User: How can an antibody grip a surface where exposed aromatic and aliphatic side chains lie beside a polar, histidine-bearing loop? The target is the ribonuclease P protein component from Enterobacterales.

Target: MINLAFPRKLRLLTSNDFRSVFKNHHQFGGMQDIIIISRLNTLGHPRLGFTIAKKYIKKAHERNRIKRLIRESFRLKQHNLLTMDFIVFTKKDFTQINNHTIIEILDKVWNDHYRR

Starting Fv: VH: QVQLVQSGAEVKKPGASVKVSCKASGYTFTDYGIEWVRQAPRQGLEWMGEILPKVGLIRLNQKFKDRVTMTRDTSTSTVYMELSSLRSEDTAVYYCARTGPGSSMAYWGQGTLVTVSS VL: DIVMTQTPLSLSVTPGQPASISCRSSQSLPEIIGITFLYWYLHKPGQPPQLLIYEASKRASGVPDRFSGSGSGTDFTLKISRVEAEDVGVYYCMQSLLAPRTFGGGTKVEIK

The predicted pose of the binder on its target:
């Protein structure tokens, strides 16, 4: 049975965690205004951080919706992903786009970072 | 003393392919990404793509996606960029560059002139 | 693609005088955790490009403090407080918020 939980160890939690990704990051990714900044880590598993600014997505329930979709897509793919630290950012308002379509966008974004 | 040494100049006919090498030294090859940038005569700089040598992950400028292949050989610390179906507008100096602070392109090869002429 | 527009196309500067180069992006380059993905490069004849500024305002190692970068959103500026003969070349801004990385058209700096 594969563990698909999203424990604390899979999260970027501190400003130092986030800053370390930007200090020497290896690759920028992006598709349809979803930006992924990534850096290989030495932890043996991927980690996820994100920032969804009120400036770009004004309603709290929409920010929570996109956060949940990002977390869920990452959580389900965690064993397929390269052992990288990922920061996900978007400025696009997805209010008019259903969950299934957003998940398809996220899956394509994650696919570029799969281990072989 | 990071160094990137590129292969020599090439003259090609339209429709041919060119493969430019970029040999890295002075650092741990697999720790950093390699970028490819070109400059046509009297033109600006144009990003072509990047490769992450440790895992072979590639990101290409969509302008080139059907014509560019990027590979690496970790045993020789070398990356390769191959551009196919060459046209006269592909005449340019091609640079490889290693990533640096803030995902910059901080260390550059000397450049490889590729001339495409009939 | 994010289009980067530089002005002026060229500058002719008396040695010791200041120079200012503008770079405008076709869409906002927001800060992500306090970081702006805007860069400045100098391309001297016969040499590969040289990184001057990263994160909009940070000088790369070995770059003299007469070079400074500033700006946010869509408007960015590189300033040279006192132009020297060694500063001759073509200056490029670049963004790396979204792939492809895109450069401005360049600003040629010459000595009068």

Expert: It has to cover the greasy groups while satisfying any polar ones it buries. The structures and effects discussed here are model predictions, plausible but untested by experiment. Numbering runs sequentially along each chain, rather than by an antibody scheme, and "the parent" means the best design so far.

User: VH R59 in CDR-H2 forms a salt bridge with target D112 and a hydrogen bond to the target's F28 backbone. VL I32 in CDR-L1 touches target F89. Is VH R59S with VL I32V bad news for predicted binding?

Expert: Yes, it is predicted to bind worse. Serine only rests against target F28, while valine touches target F22 and F89. Losing arginine's reach may be the cost, though neither substitution is tested alone.

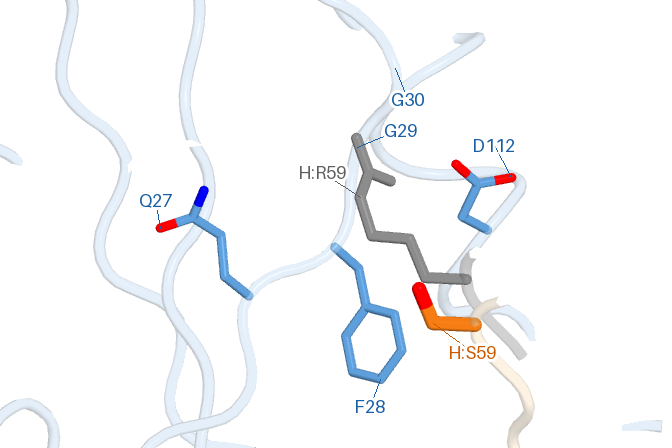
VH R59S near target F28 and D112, with the old side chain gray, the new one orange and target residues blue. Here and below, any dashes link polar atoms that lie close in one sampled model; the text follows the consensus of the predictions, so the two can differ.

User: VL L97 and L98 in CDR-L3 both lie against target I35. Would the L97D, L98H mutant be expected to bind less well than the parent?

Expert: Yes, far less well, and the model cannot place it reliably. Putting a charge and a polar ring against isoleucine probably spoils a hydrophobic contact.

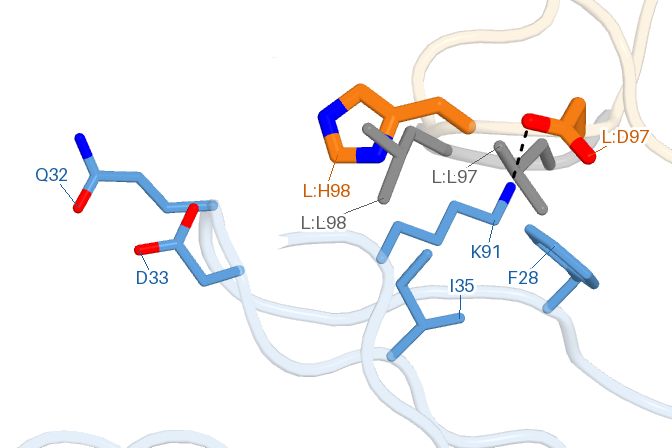
VL L97D and L98H near target F28, D33 and I35.

User: VL E55 in CDR-L2 has no consistent target contact. Does E55Q improve modelled recognition?

Expert: Yes, predicted recognition improves, and this mutant becomes the parent. Glutamine has no consistent partner either, so contacts do not explain the gain. Removing the charge might make this position easier to shield from water.

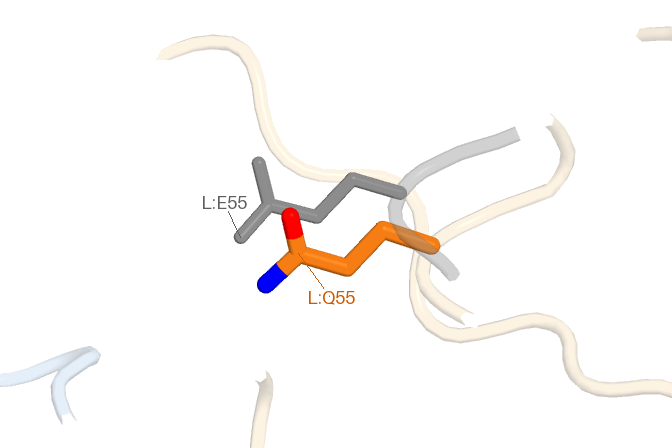
VL E55Q, with no target residue near enough to draw.

User: VH L52 in CDR-H2 sits against target H26 and L40. Does L52Y sacrifice predicted binding strength?

Expert: Yes, computed strength falls. Tyrosine keeps target L40 but trades H26 for Q27, and VH E50 and R59 lose their packing against target F28. The larger ring seems to shift its neighbours, and new contacts with target H25 and H26 elsewhere do not compensate.

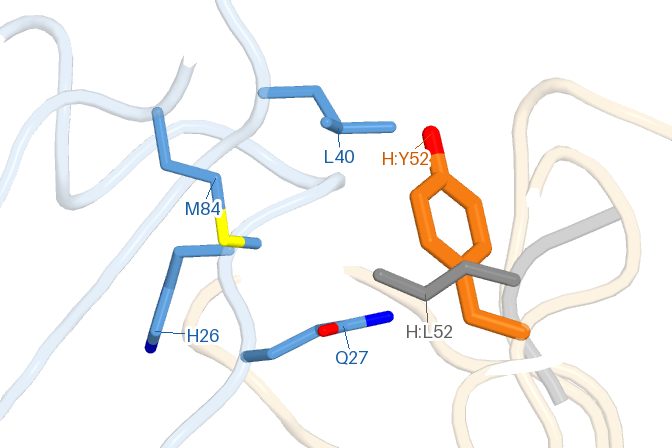
VH L52Y among target H26, Q27 and L40.

User: VL I35 in CDR-L1 touches target F22, and the backbone of VL S96 in CDR-L3 hydrogen-bonds to target Q27. Is I35P with S96T bad news in the model?

Expert: Yes, predicted binding weakens. Both contacts survive, but VL P30 and I32 lose target F89, which VL I33 picks up. Proline may be reshaping CDR-L1, although threonine could contribute.

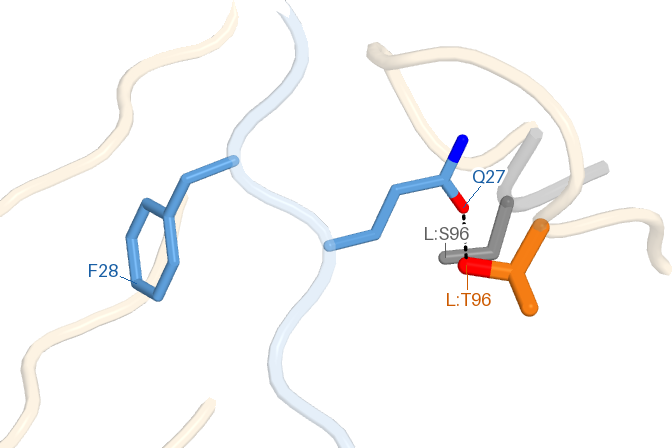
VL S96T beside target Q27 and F28.

User: VH T99 in CDR-H3 leans on target H26. Would T99I be predicted to bind less well than the parent?

Expert: No, about as well in the model, so threonine stays. Isoleucine only grazes target N24 and H25, suggesting that the original contact contributes little.

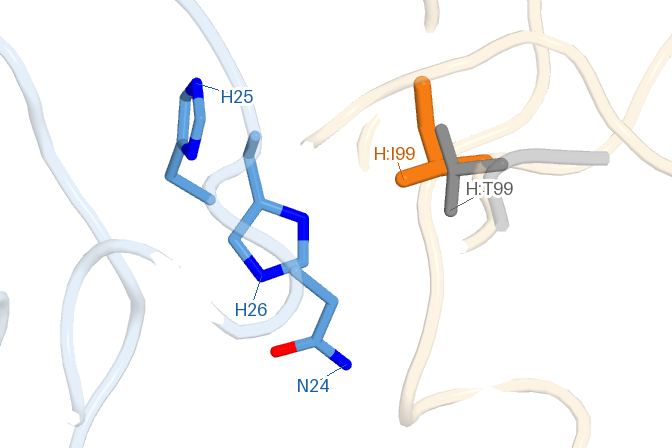
VH T99I beside target N24, H25 and H26.

User: VH E35 in CDR-H1 has no regular target partner, while VH E50 in CDR-H2 hydrogen-bonds to target H26 and touches F28. Does E35N with E50S improve predicted recognition?

Expert: No, modelled recognition is essentially unaffected, and neither is kept. Asparagine finds no lasting contact, and serine just brushes target H26 and Q27. Apparently neither acid is essential.

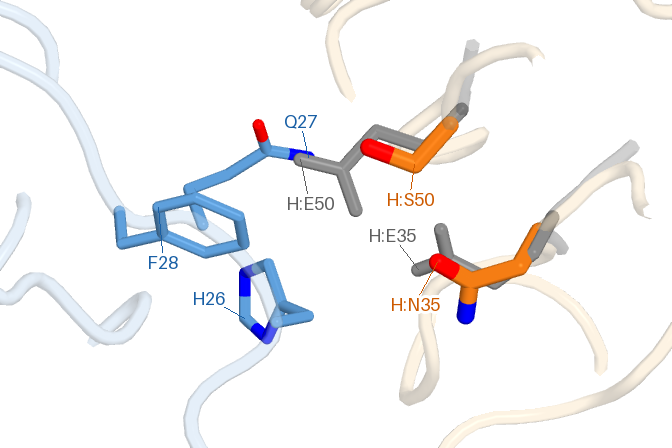
VH E35N and E50S near target H26, Q27 and F28.

User: VH K54 in CDR-H2 lies along target L40, and VH S103 in CDR-H3 hydrogen-bonds to the target's H25 backbone. Does K54F with S103K sacrifice computed strength?

Expert: Yes, the predicted loss is large, and no dependable bound arrangement emerges. Lysine may be too long for serine's place against the target loop, but phenylalanine could also be responsible.

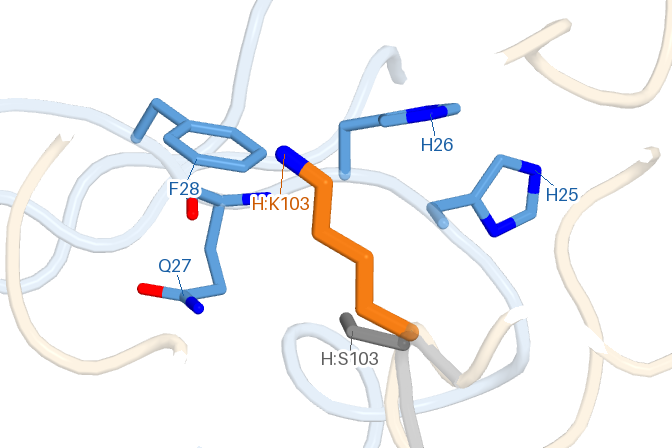
VH S103K, overlaid on the parent's pose, near target H25, H26 and Q27.

User: VH L57 in CDR-H2 meets target L82, and VL L98 meets target I35. Is VH L57I with VL L98F bad news for modelled binding?

Expert: Yes, it is expected to bind worse. Both keep their partners, so the contacts offer little explanation. Side-chain shape may matter as well as hydrophobicity at one or both positions.

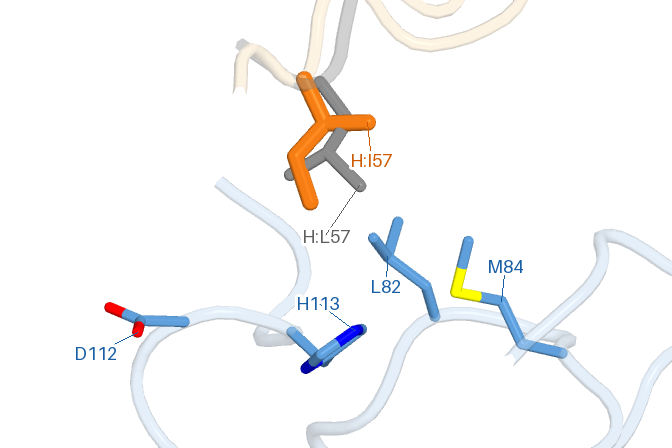
VH L57I near target L82 and M84.

User: VH T99 touches target H26, and VH S103 bonds to the target's H25 backbone. Would T99I with S103G be expected to bind less well?

Expert: No, predicted binding is about equal, and the parent stays. Isoleucine meets target N24, glycine skims target F22 through H25, and VH G102 gains a backbone-to-backbone hydrogen bond with target K23. That bond may offset the loss of serine's.

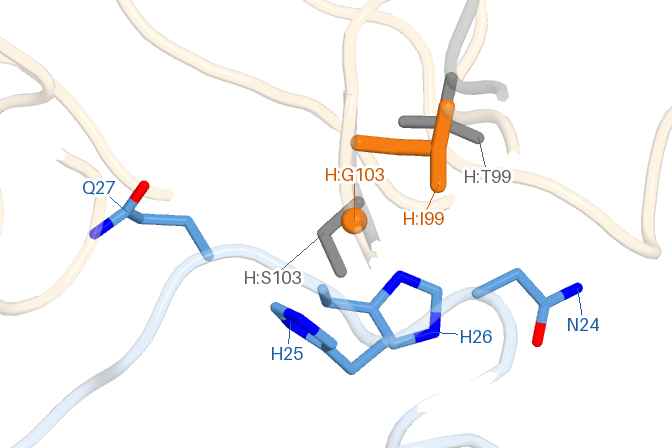
VH T99I and S103G beside target N24, H25 and H26.

User: VH Y32 in CDR-H1 rests on target N24. Does Y32Q confer better recognition in the model?

Expert: No, predicted recognition hardly changes, so tyrosine remains. Glutamine makes only glancing contact with target H25, which VH T99 now also touches. The ring appears dispensable.

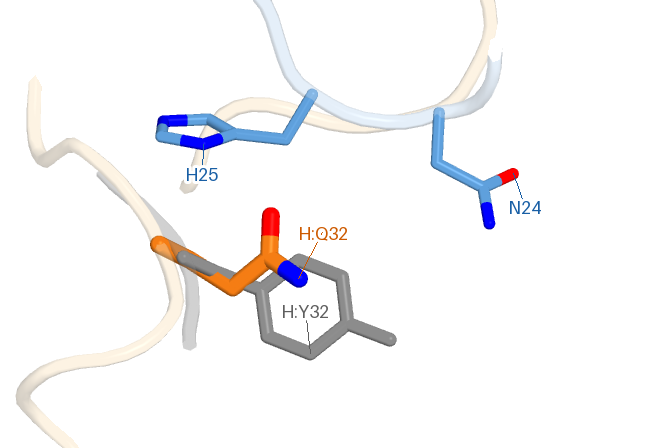
VH Y32Q near target N24 and H25.

User: VL R101 in CDR-L3 has no persistent target contact. Does R101P sacrifice predicted strength?

Expert: No, computed strength is preserved, though the substitution is not adopted. Proline makes no lasting contact either, and small gains and losses elsewhere seem to balance.

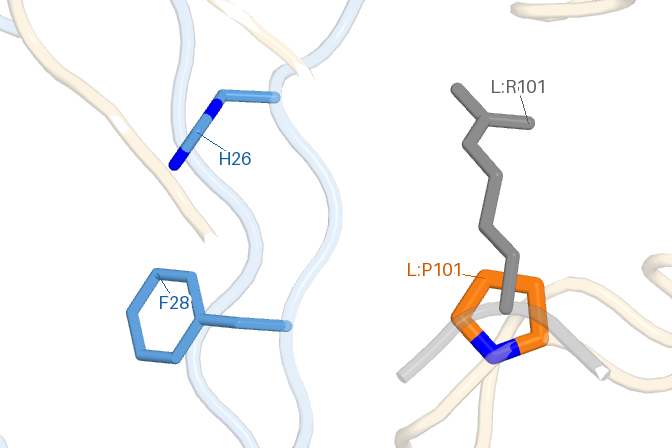
VL R101P near target H26 and F28.

User: In this parent, VH R59 lies against target F28. Is R59Y bad news for predicted binding?

Expert: No, the prediction is neither good nor bad, and arginine stays. Tyrosine contacts target H26 and F28 and hydrogen-bonds to target S38 and H113. Set beside the serine mutant, this suggests that a large, hydrogen-bonding side chain can serve without a charge.

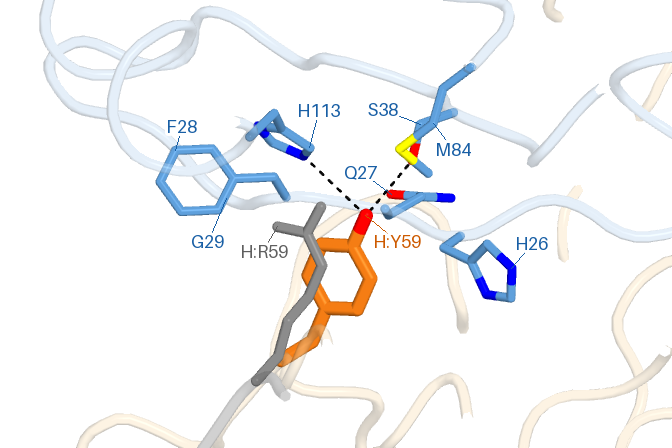
VH R59Y among target H26, F28, S38 and H113.

User: Returning to VH T99 and its contact with target H26, would T99S bind less well in the model?

Expert: No, it is predicted to bind about as well, and is not retained. Serine scarcely reaches target H25, while VH S103 gains a hydrogen bond to target H26. The position seems undemanding about size.

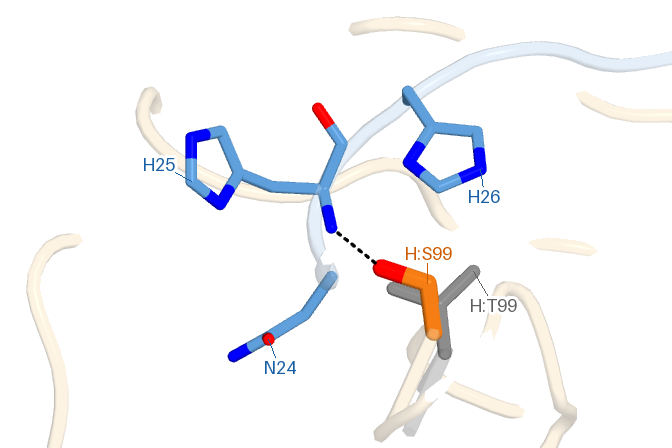
VH T99S beside target N24, H25 and H26.

User: VH Y32 and T99 touch target N24 and H26, respectively. Does combining Y32Q with T99L improve computed recognition?

Expert: No, predicted recognition stays level, and the parent stands. Glutamine brushes target N24, and leucine brushes target H25 and H26, again implying that neither position carries much of the interface.

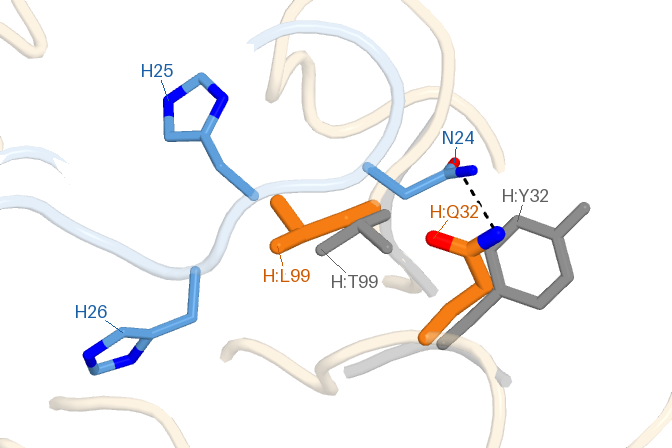
VH Y32Q and T99L near target N24, H25 and H26.

User: VL Q27 in CDR-L1 and VL A99 in CDR-L3 lack stable target contacts in this parent. Does Q27Y with A99P sacrifice modelled strength?

Expert: No, predicted strength improves, and this mutant becomes the parent. Tyrosine hydrogen-bonds to target D33 and lies along K91, while proline settles against target F28 and G29. Both plausibly add useful surface, and proline may stiffen its loop, but their contributions cannot be separated.

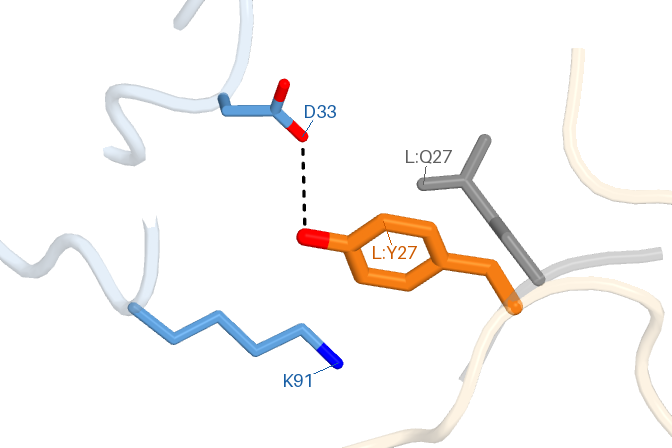
VL Q27Y beside target D33 and K91.

User: VL F37 in CDR-L1 contacts target F22, H26 and I37. Is F37L bad news for predicted binding?

Expert: No, it is good news in the model, and is carried forward. Leucine keeps only target F22, but hydrogen bonds appear between VH E50 and target Q27 and between the backbones of VH G102 and target K23. Although some other contacts go, the smaller side chain may let the Fv seat better.

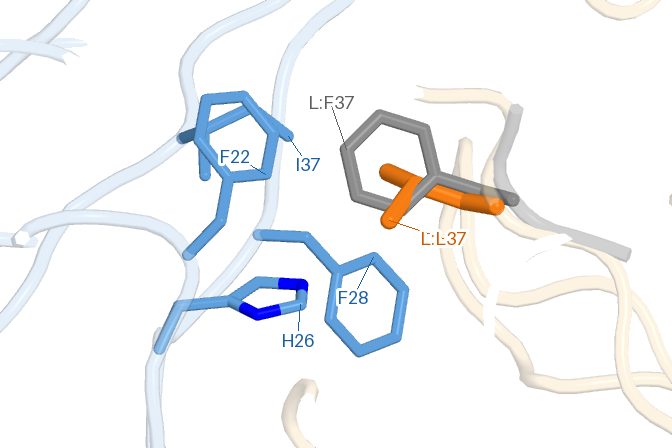
VL F37L among target F22, H26, F28 and I37.

User: Which design is best overall, and what does this target want from a binder?

Expert: The best carries VL Q27Y, F37L, E55Q and A99P, and is predicted to bind far better than the start, with a confidently modelled interface.

Its sequence: VH: QVQLVQSGAEVKKPGASVKVSCKASGYTFTDYGIEWVRQAPRQGLEWMGEILPKVGLIRLNQKFKDRVTMTRDTSTSTVYMELSSLRSEDTAVYYCARTGPGSSMAYWGQGTLVTVSS VL: DIVMTQTPLSLSVTPGQPASISCRSSYSLPEIIGITLLYWYLHKPGQPPQLLIYQASKRASGVPDRFSGSGSGTDFTLKISRVEAEDVGVYYCMQSLLPPRTFGGGTKVEIK

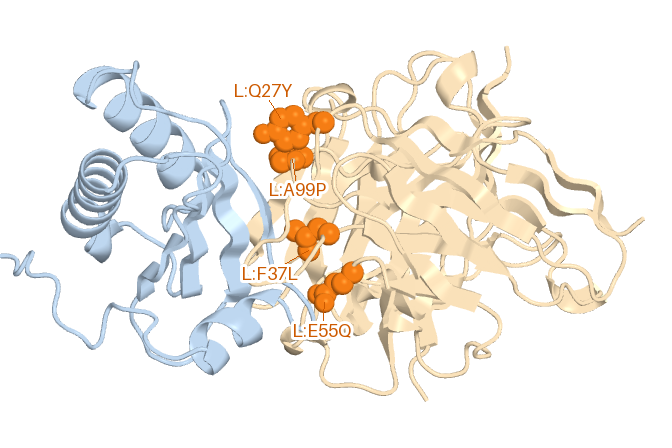
The final complex, with the target pale blue, the binder pale orange and substituted side chains as orange spheres.

The predictions favor hydrophobic cover for target F18, F22 and F89, supplied by VL P30, I32, I33, I35 and L37, with leucine preferred over phenylalanine at VL 37. They favor leucines at VL 97 and 98 near target I35 and G30, and the pairing of VL Y27, against target D33 and K91, with VL P99, against target F28. Neutral glutamine is preferred at VL 55, where it hydrogen-bonds to the target's F22 backbone in the final model.

In VH, they favor keeping L52 and L57 against target L40 and L82, a large hydrogen-bonding residue at 59, and a small one at 103, where CDR-H3 meets the target's backbone. VH 32, 35, 50 and 99 tolerate the substitutions tried, without gain.

They disfavor tyrosine at VH 52. With less certainty, because these substitutions come in pairs, they also argue against polar residues at VL 97 and 98, phenylalanine at VL 98, proline at VL 35, serine at VH 59, and added bulk at VH 54 and 103.